User: How does this starting nanobody sit on its target, a DUF7253 domain-containing protein from Eubacteriales?

Target: MGKWFGKVGYGITKEVEPGVYVPEIVEQEHYGDITTSRRRYQTSSNINDELVLSNTISILANPFMTENYSNIRYVEIIGTKWKVTEIEPQYPRFILTTGGVYNGDTPGTTD

Starting nanobody: QLQLVESGGGLVQPGGSLRLSCEASGFVSDDDTDYWYRQAPGKQRELVAFILPDGEIGYADSVKGRFTISRDNAKNTVYLQMNSLRPEDTAIYYCAKLSPPGGRWVFYWGKGTPVTVSS

Predicted complex (target, then binder):
């Protein structure tokens, strides 16, 4: 747990011509605080000690995130991009919860 | 109708100091968050420092140890003390406030105050 400064990836759909929409990944740098937690994951049996590591990131609100938080796809932590599975505005913070590794598009991919 | 006015910018030699002020007028809330941003020519506006309603403070790495944000709630004024100034600190400095007038969270910006660090 500690201070964090890093990238958040946003999936922005742009209309480049009338009726023509192109997806674009936009990265923005943000300030916040990060907490790693472990969650017990209940399965369909009585034996339920599957631990899942996740991170909770409390990001300081800025204008871009305030307008675009519903489009967040990933957060980068120490060189690895993680899917964002939950986003809760709690002004002046946005609380993000991570899931698994993000394997989708990133800025600079031509494909 | 919340308005922010920066002051205290100017020309200073490297190693010098300046103190910026940001005075708020109009509706002010106890839940406001205050920010300092800067924008150098040809660059994107970047966060310099912030202070939360509960008094938590943070800084960009490029200014840690040299800049200090503070707030005087009685005067509705936020300060940025800038010490050990460098040429790369040259920018227009903006104060900003995140405030919930009527329950909707809105960013307010000052017009900016220029700071030039040059020998």
């Amino acid at each position: 747990m500690g201070k964090w400064f890093g990238k958040v990836g946003y999936g922005i759909t742009k209309e480049v011509e009338p009726g023509v929409y192109v997806p674009e990944i936009v990265e923005q740098e943000h300030y916040g605080d990060i907490t790693t937690s472990r969650r017990r994951y209940q399965t369909s049996s009585n034996i339920n000690d599957e631990l899942v590591l996740s991170n909770t990131i409390s990001i300081l609100a800025n204008p871009f995130m305030t307008e675009n938080y519903s489009n967040i796809r990933y957060v980068e932590i120490i060189g690895t991009k993680w899917k964002v599975t939950e986003i809760e505005p709690q002004y002046p913070r946005f609380i993000l919860t991570t899931g698994g590794v993000y394997n989708g598009d990133t800025p600079g991919t031509t494909d | 109708q919340l308005q922010l006015v920066e002051s205290g910018g100017g020309l200073v030699q490297p190693g010098g100091s300046l103190r910026l002020s940001c005075e708020a007028s109009g509706f002010v809330s106890d839940d406001d968050t205050d920010y300092w941003y800067r924008q150098a020519p040809g660059k994107q506006r970047e966060l310099v420092a912030f202070i939360l309603p509960d008094g938590e403070i943070g800084y960009a790495d490029s200014v840690k140890g040299r800049f200090t944000i503070s707030r005087d709630n009685a005067k509705n004024t936020v300060y940025l003390q800038m010490n050990s100034l460098r040429p790369e600190d040259t920018a227009i400095y903006y104060c900003a406030k995140l405030s919930p007038p009527g329950g909707r969270w809105v960013f307010y910006w000052g017009k900016g105050t220029p700071v030039t660090v040059s020998s």

Model: It covers a largely nonpolar patch. The binder's T33, L52 and L98 surround target P92, while its Y35 and F50 rest on target L60, with Y35 also hydrogen-bonding to the backbone of target A61. In CDR3, W105 meets target Y91, and F107 lies across target A61, N62 and P63. Framework residues L47 and W109 touch target Y31 and P63, respectively. Binder E56 forms salt bridges with target K3 and R93, close to the target's negative D33.

All structures and binding changes described here are computational predictions, not experimental observations.

User: Take the best design so far as the reference at each step. What do T33A and W105F do together?

Model: The pair is predicted to be harmless but no better, so the reference stays. Binder A33 trades packing on target P92 for a backbone hydrogen bond to Y91. F105 keeps target Y91 and also reaches A61, T66, P89 and F94, yet the wider contact brings no net gain.

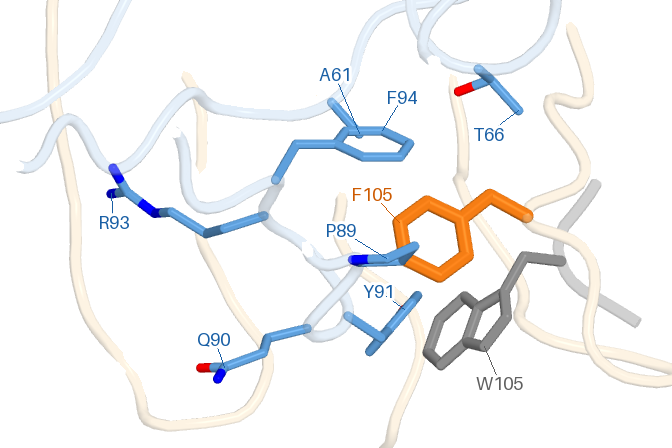
W105F beside target A61, T66, P89, Y91 and F94, with the old side chain gray, the new one orange and target residues blue. In every panel, a dashed line is a polar contact in that particular model; a bond that most other predictions lack is treated as absent in the text.

User: What about I57T?

Model: The modelled interface is essentially unchanged, and the substitution is not kept. Neither side chain at this CDR2 position makes lasting contact with the target.

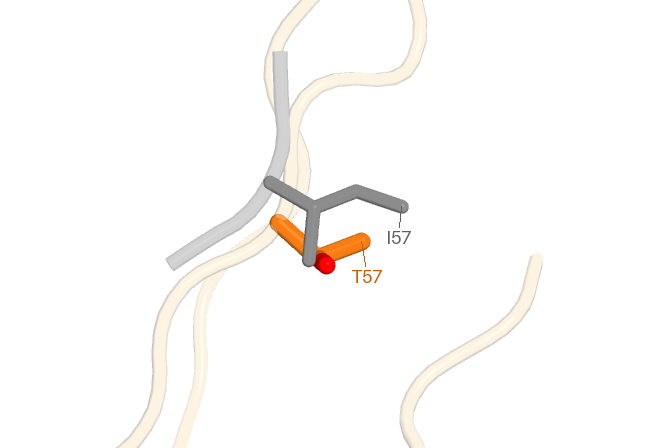
I57T, with no target residue near enough to draw.

User: And T33S with P100N?

Model: This step is predicted to be helpful and becomes the reference. In CDR1, S33 only grazes target P92, where threonine packed, while binder L52 gains contact with target L60. Position 100 in CDR3 has no stable contact before or after. The new leucine packing may help, but neither substitution can be credited alone.

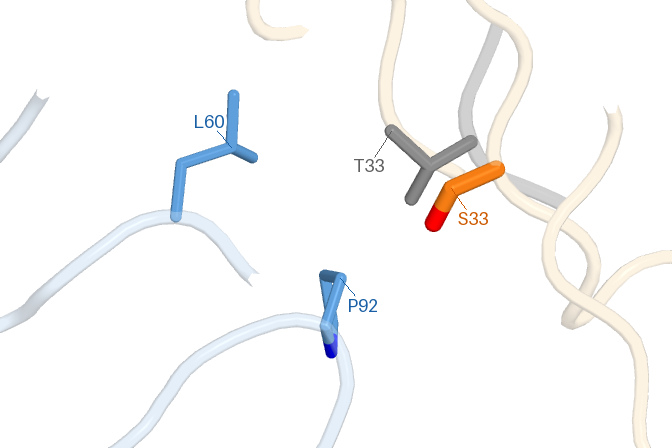
T33S beside target L60 and P92.

User: What happens with V28T and F50W?

Model: The modelled interface improves, and both are carried forward. In CDR2, W50 keeps phenylalanine's contact with target L60 and adds target Y31. Its larger ring is the likelier cause, since binder position 28 has no persistent contact either way, though this step does not separate the two.

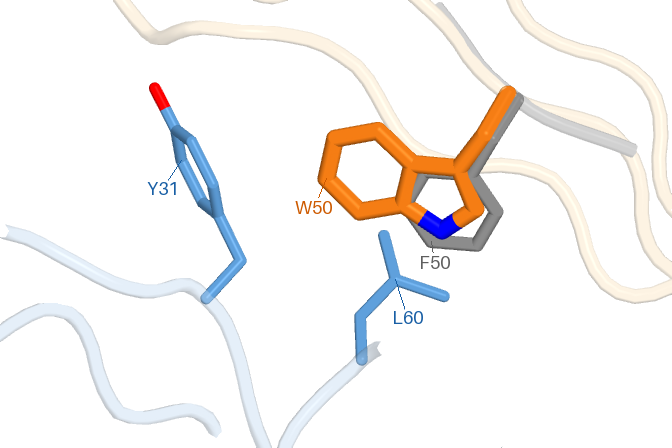
F50W with target Y31 and L60.

User: How does L52D fare?

Model: It is predicted to impair binding, so leucine stays. This CDR2 position loses its packing on target L60 and P92, and binder E56 loses its salt bridge to target R93. A short, charged side chain probably suits that nonpolar surface poorly.

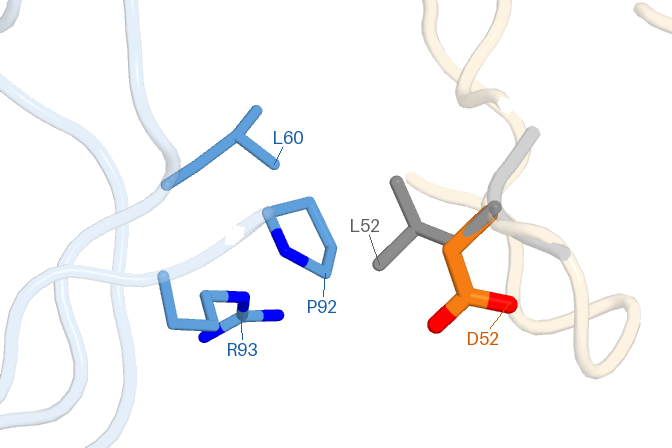
L52D near target L60, P92 and R93.

User: What does F107N do?

Model: It is predicted to be very harmful and is dropped. The phenylalanine covered target A61, N62 and P63, whereas the asparagine variant cannot be placed reliably on the target. Loss of a broad nonpolar face is a plausible cause, but there are no dependable new contacts to inspect.

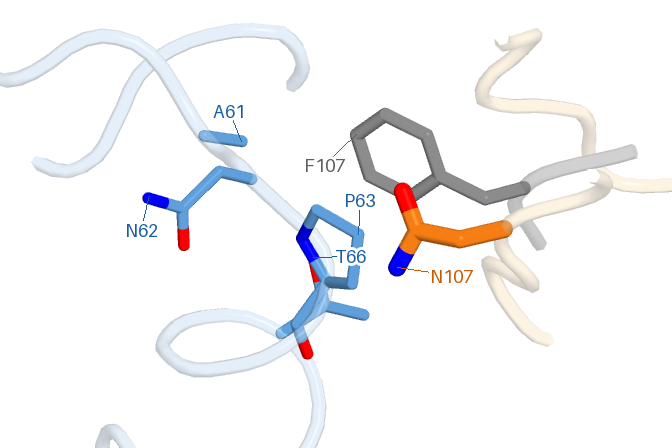
F107N with target A61, N62, P63 and T66.

User: And Y35N?

Model: Predicted binding stays about level, and the reference keeps Y35. Asparagine at this CDR1 position gives up both the packing on target L60 and the hydrogen bond to target A61. The contacts do not explain why that costs so little.

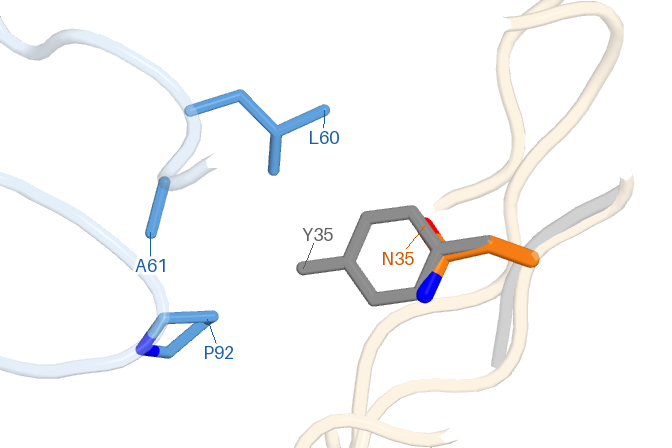
Y35N near target L60, A61 and P92.

User: What about S33R?

Model: The modelled interface deteriorates sharply, so serine remains. Where S33 brushed target P92, arginine leaves the nanobody without a trustworthy placement. A long, charged side chain probably cannot fit so close to the target's loop.

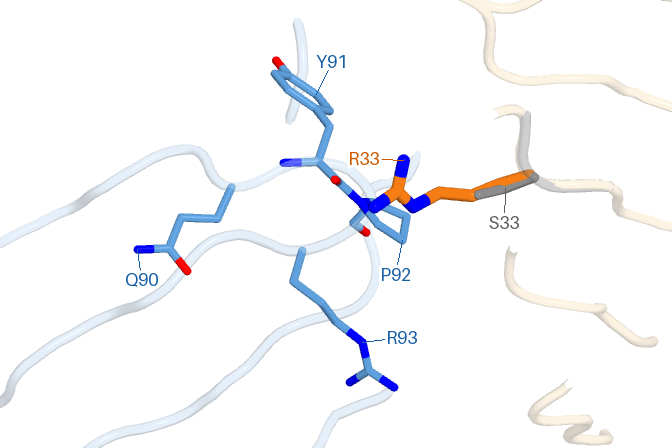
S33R laid onto the earlier design's pose, with target Q90, Y91, P92 and R93.

User: How does W50L compare with the reference?

Model: It is predicted to be harmful and is set aside. Leucine loses target Y31 and scarcely reaches L60. Binder Y35 also loses its contacts, although F107 gains target T66. This suggests that position 50 needs the reach of a large ring as well as hydrophobicity.

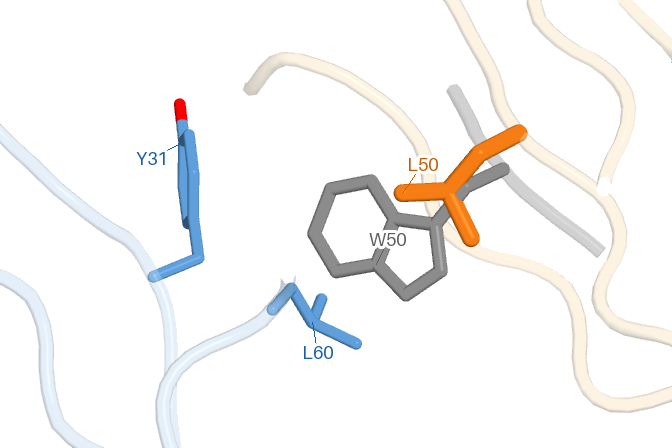
W50L beside target Y31 and L60.

User: What comes of L52Y with W105Y?

Model: Together they are predicted to impair binding severely, and neither is kept. Binder Y52 retains target L60 and P92 and adds R93, Y105 still meets target Y91, and binder P53 gains target P92. These contacts do not account for the drop, and either substitution could be responsible.

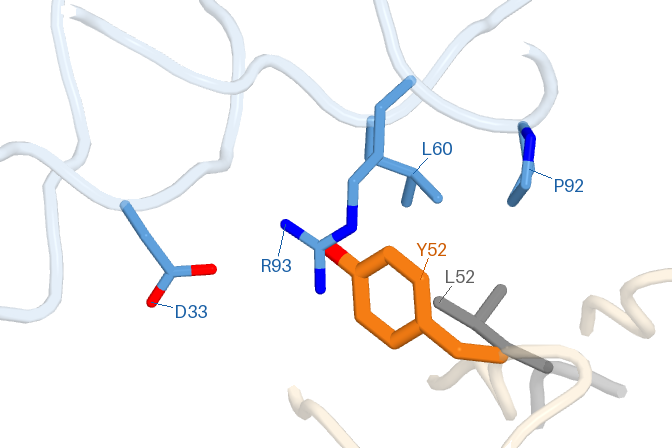
L52Y among target D33, L60, P92 and R93.

User: And W105L with F107M?

Model: This pair is predicted to be very harmful, so the reference stands. The two CDR3 rings lay against target Y91 and the A61 to P63 stretch, and without them no reliable binding arrangement emerges. Flexible side chains may be poor replacements for flat rings here, though their separate effects are unknown.

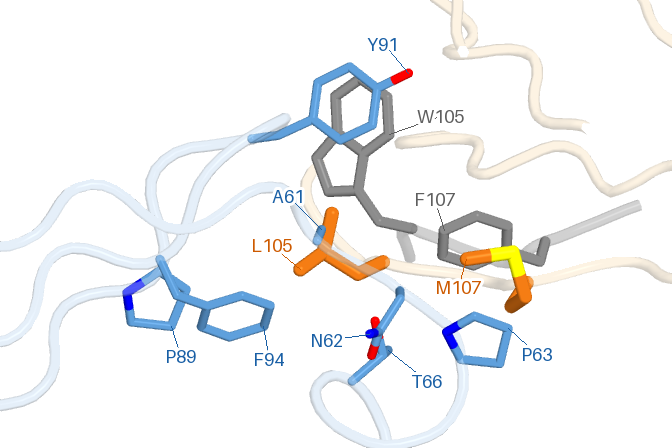
W105L and F107M with target A61, N62, P63, T66, P89, Y91 and F94.

User: What does S33A do?

Model: It is predicted to improve binding and joins the reference. Alanine settles against target P92, which serine only skimmed. A small nonpolar methyl group probably suits the proline ring better than a hydroxyl does. Alanine also appeared in the first step, but there it replaced threonine and came with W105F.

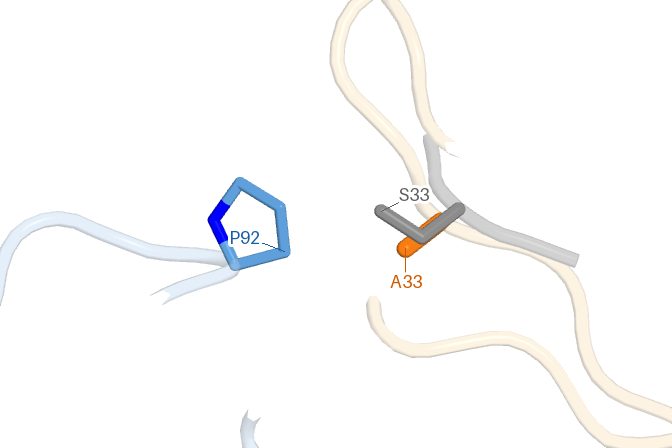
S33A next to target P92.

User: What about L98G?

Model: The modelled interface deteriorates greatly, and leucine is retained. In CDR3, L98 packed against target Y91 and P92, whereas glycine offers only a backbone hydrogen bond to Y91. Binder N100 and W105 gain contacts, but A33 and L52 lose target P92, and Y35 loses its packing on target L60. Removing the side chain probably leaves a gap and loosens the surrounding cluster.

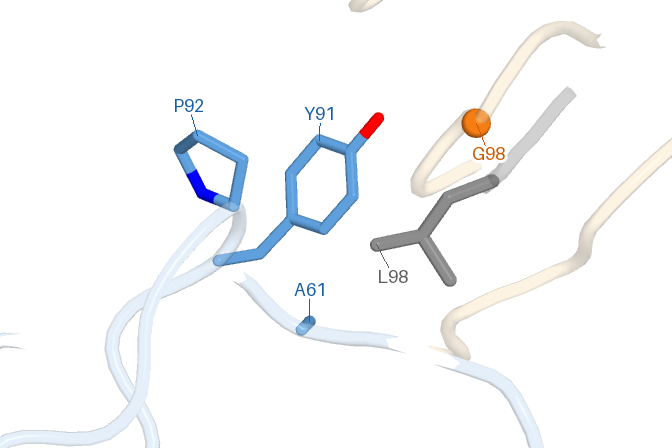
L98G with target A61, Y91 and P92.

User: Does Y59W change anything?

Model: It is predicted to be harmless, with no benefit, and is not adopted. Either ring at this CDR2 position only brushes target Y31, so the extra bulk seems to have little to act on.

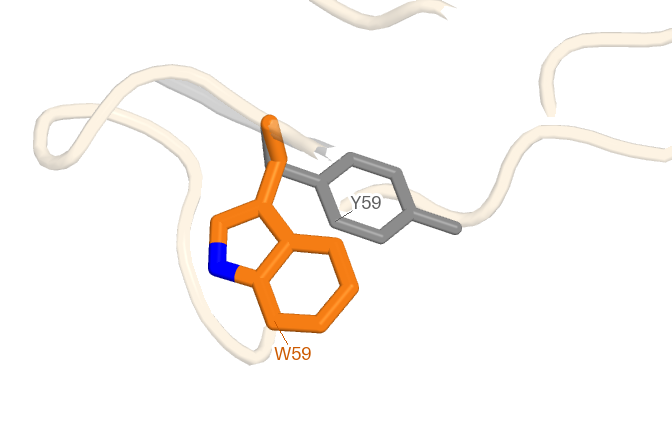
Y59W, with no target residue within drawing distance.

User: And E56D?

Model: Predicted binding is about the same, so E56 stays. Both acids at this CDR2 position form a salt bridge with target R93 and sit near target D33. Shortening the side chain apparently preserves both the attraction and the repulsion.

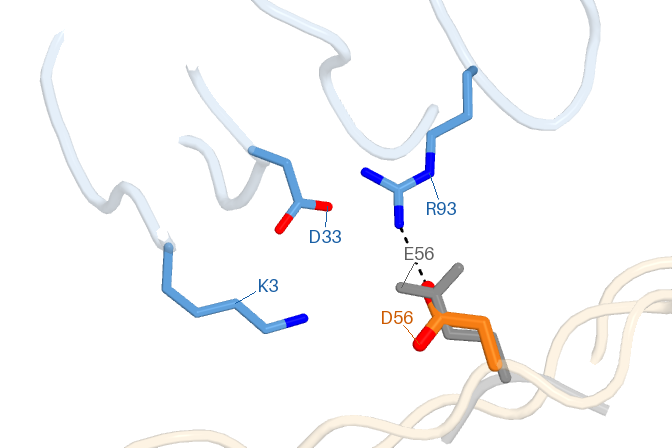
E56D near target K3, D33 and R93.

User: How do P101V and W105F fare together?

Model: They are predicted to be harmful and are discarded. Position 101 in CDR3 has no lasting contact in either form. F105 spreads from target Y91 onto A61, T66, P89, P92 and F94, and other binder residues gain contacts with Y91, but binder A33 loses target P92. That rearrangement may cost more than it gains, or losing proline may make the loop more flexible.

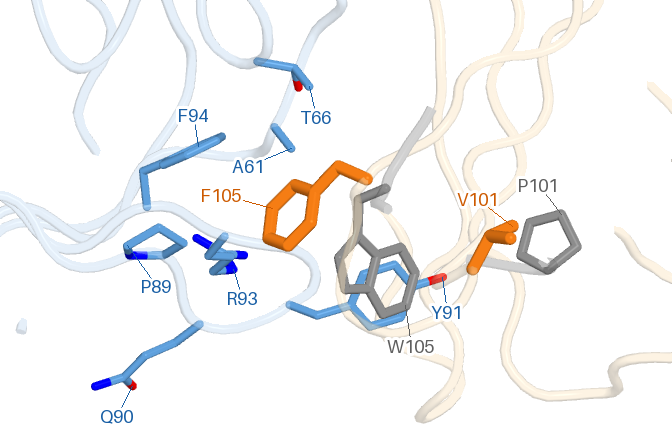
W105F and P101V with target A61, T66, P89, Y91 and F94.

User: What about L52D with W105F?

Model: The combination is predicted to impair binding strongly, leaving the reference unchanged. Binder D52 leaves target L60 and P92 and hardly reaches R93. Binder A33 loses target P92, and E56 loses its salt bridge. F105 again touches more of the target than tryptophan did, apparently without compensating. The result agrees with L52D alone, though W105F may contribute.

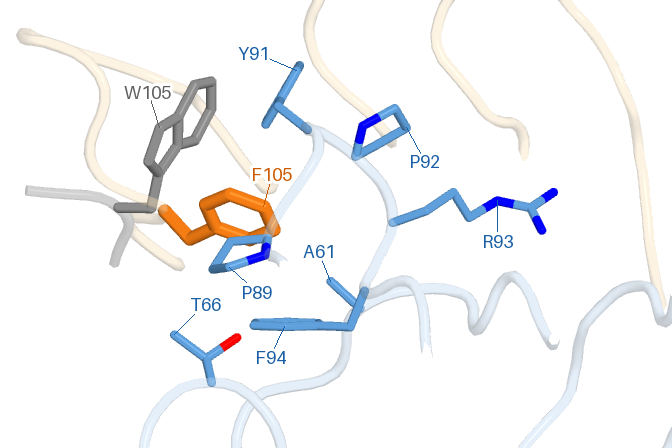
W105F among target A61, T66, P89, Y91, P92, R93 and F94.

User: Which design is best overall?

Model: The one carrying V28T, T33A, F50W and P100N is predicted to bind far better than the start, with a confidently modelled interface.

Its sequence: QLQLVESGGGLVQPGGSLRLSCEASGFTSDDDADYWYRQAPGKQRELVAWILPDGEIGYADSVKGRFTISRDNAKNTVYLQMNSLRPEDTAIYYCAKLSNPGGRWVFYWGKGTPVTVSS

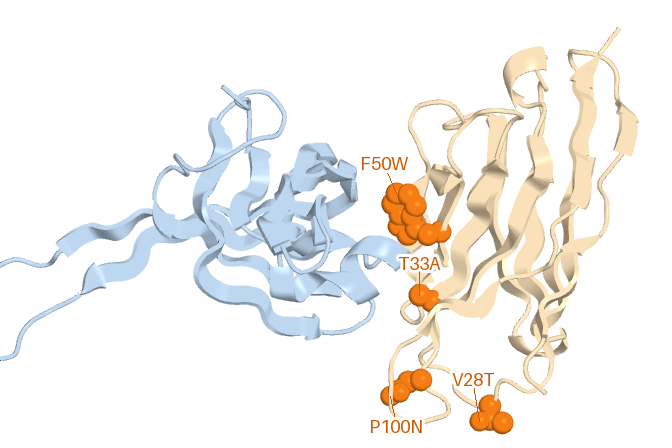
The whole final complex, with the target pale blue, the binder pale orange and side chains that differ from the start as orange spheres.

User: What does this target want from a binder?

Model: The predictions favor closely fitted nonpolar packing. Around target P92, they favor a small alanine at binder position 33 and leucines at 52 and 98. Across target Y31 and L60, they favor tryptophan at binder position 50. In CDR3, they favor keeping F107 over target A61 to P63 and W105 against target Y91, although W105 is never changed alone.

Binder positions 35, 57 and 59 tolerate the substitutions tried, and either acid serves at 56. The predictions argue against arginine at 33, aspartate at 52, leucine at 50, glycine at 98 and removing the ring at 107. They also give no reason to pursue extra contacts at the expense of packing around target P92.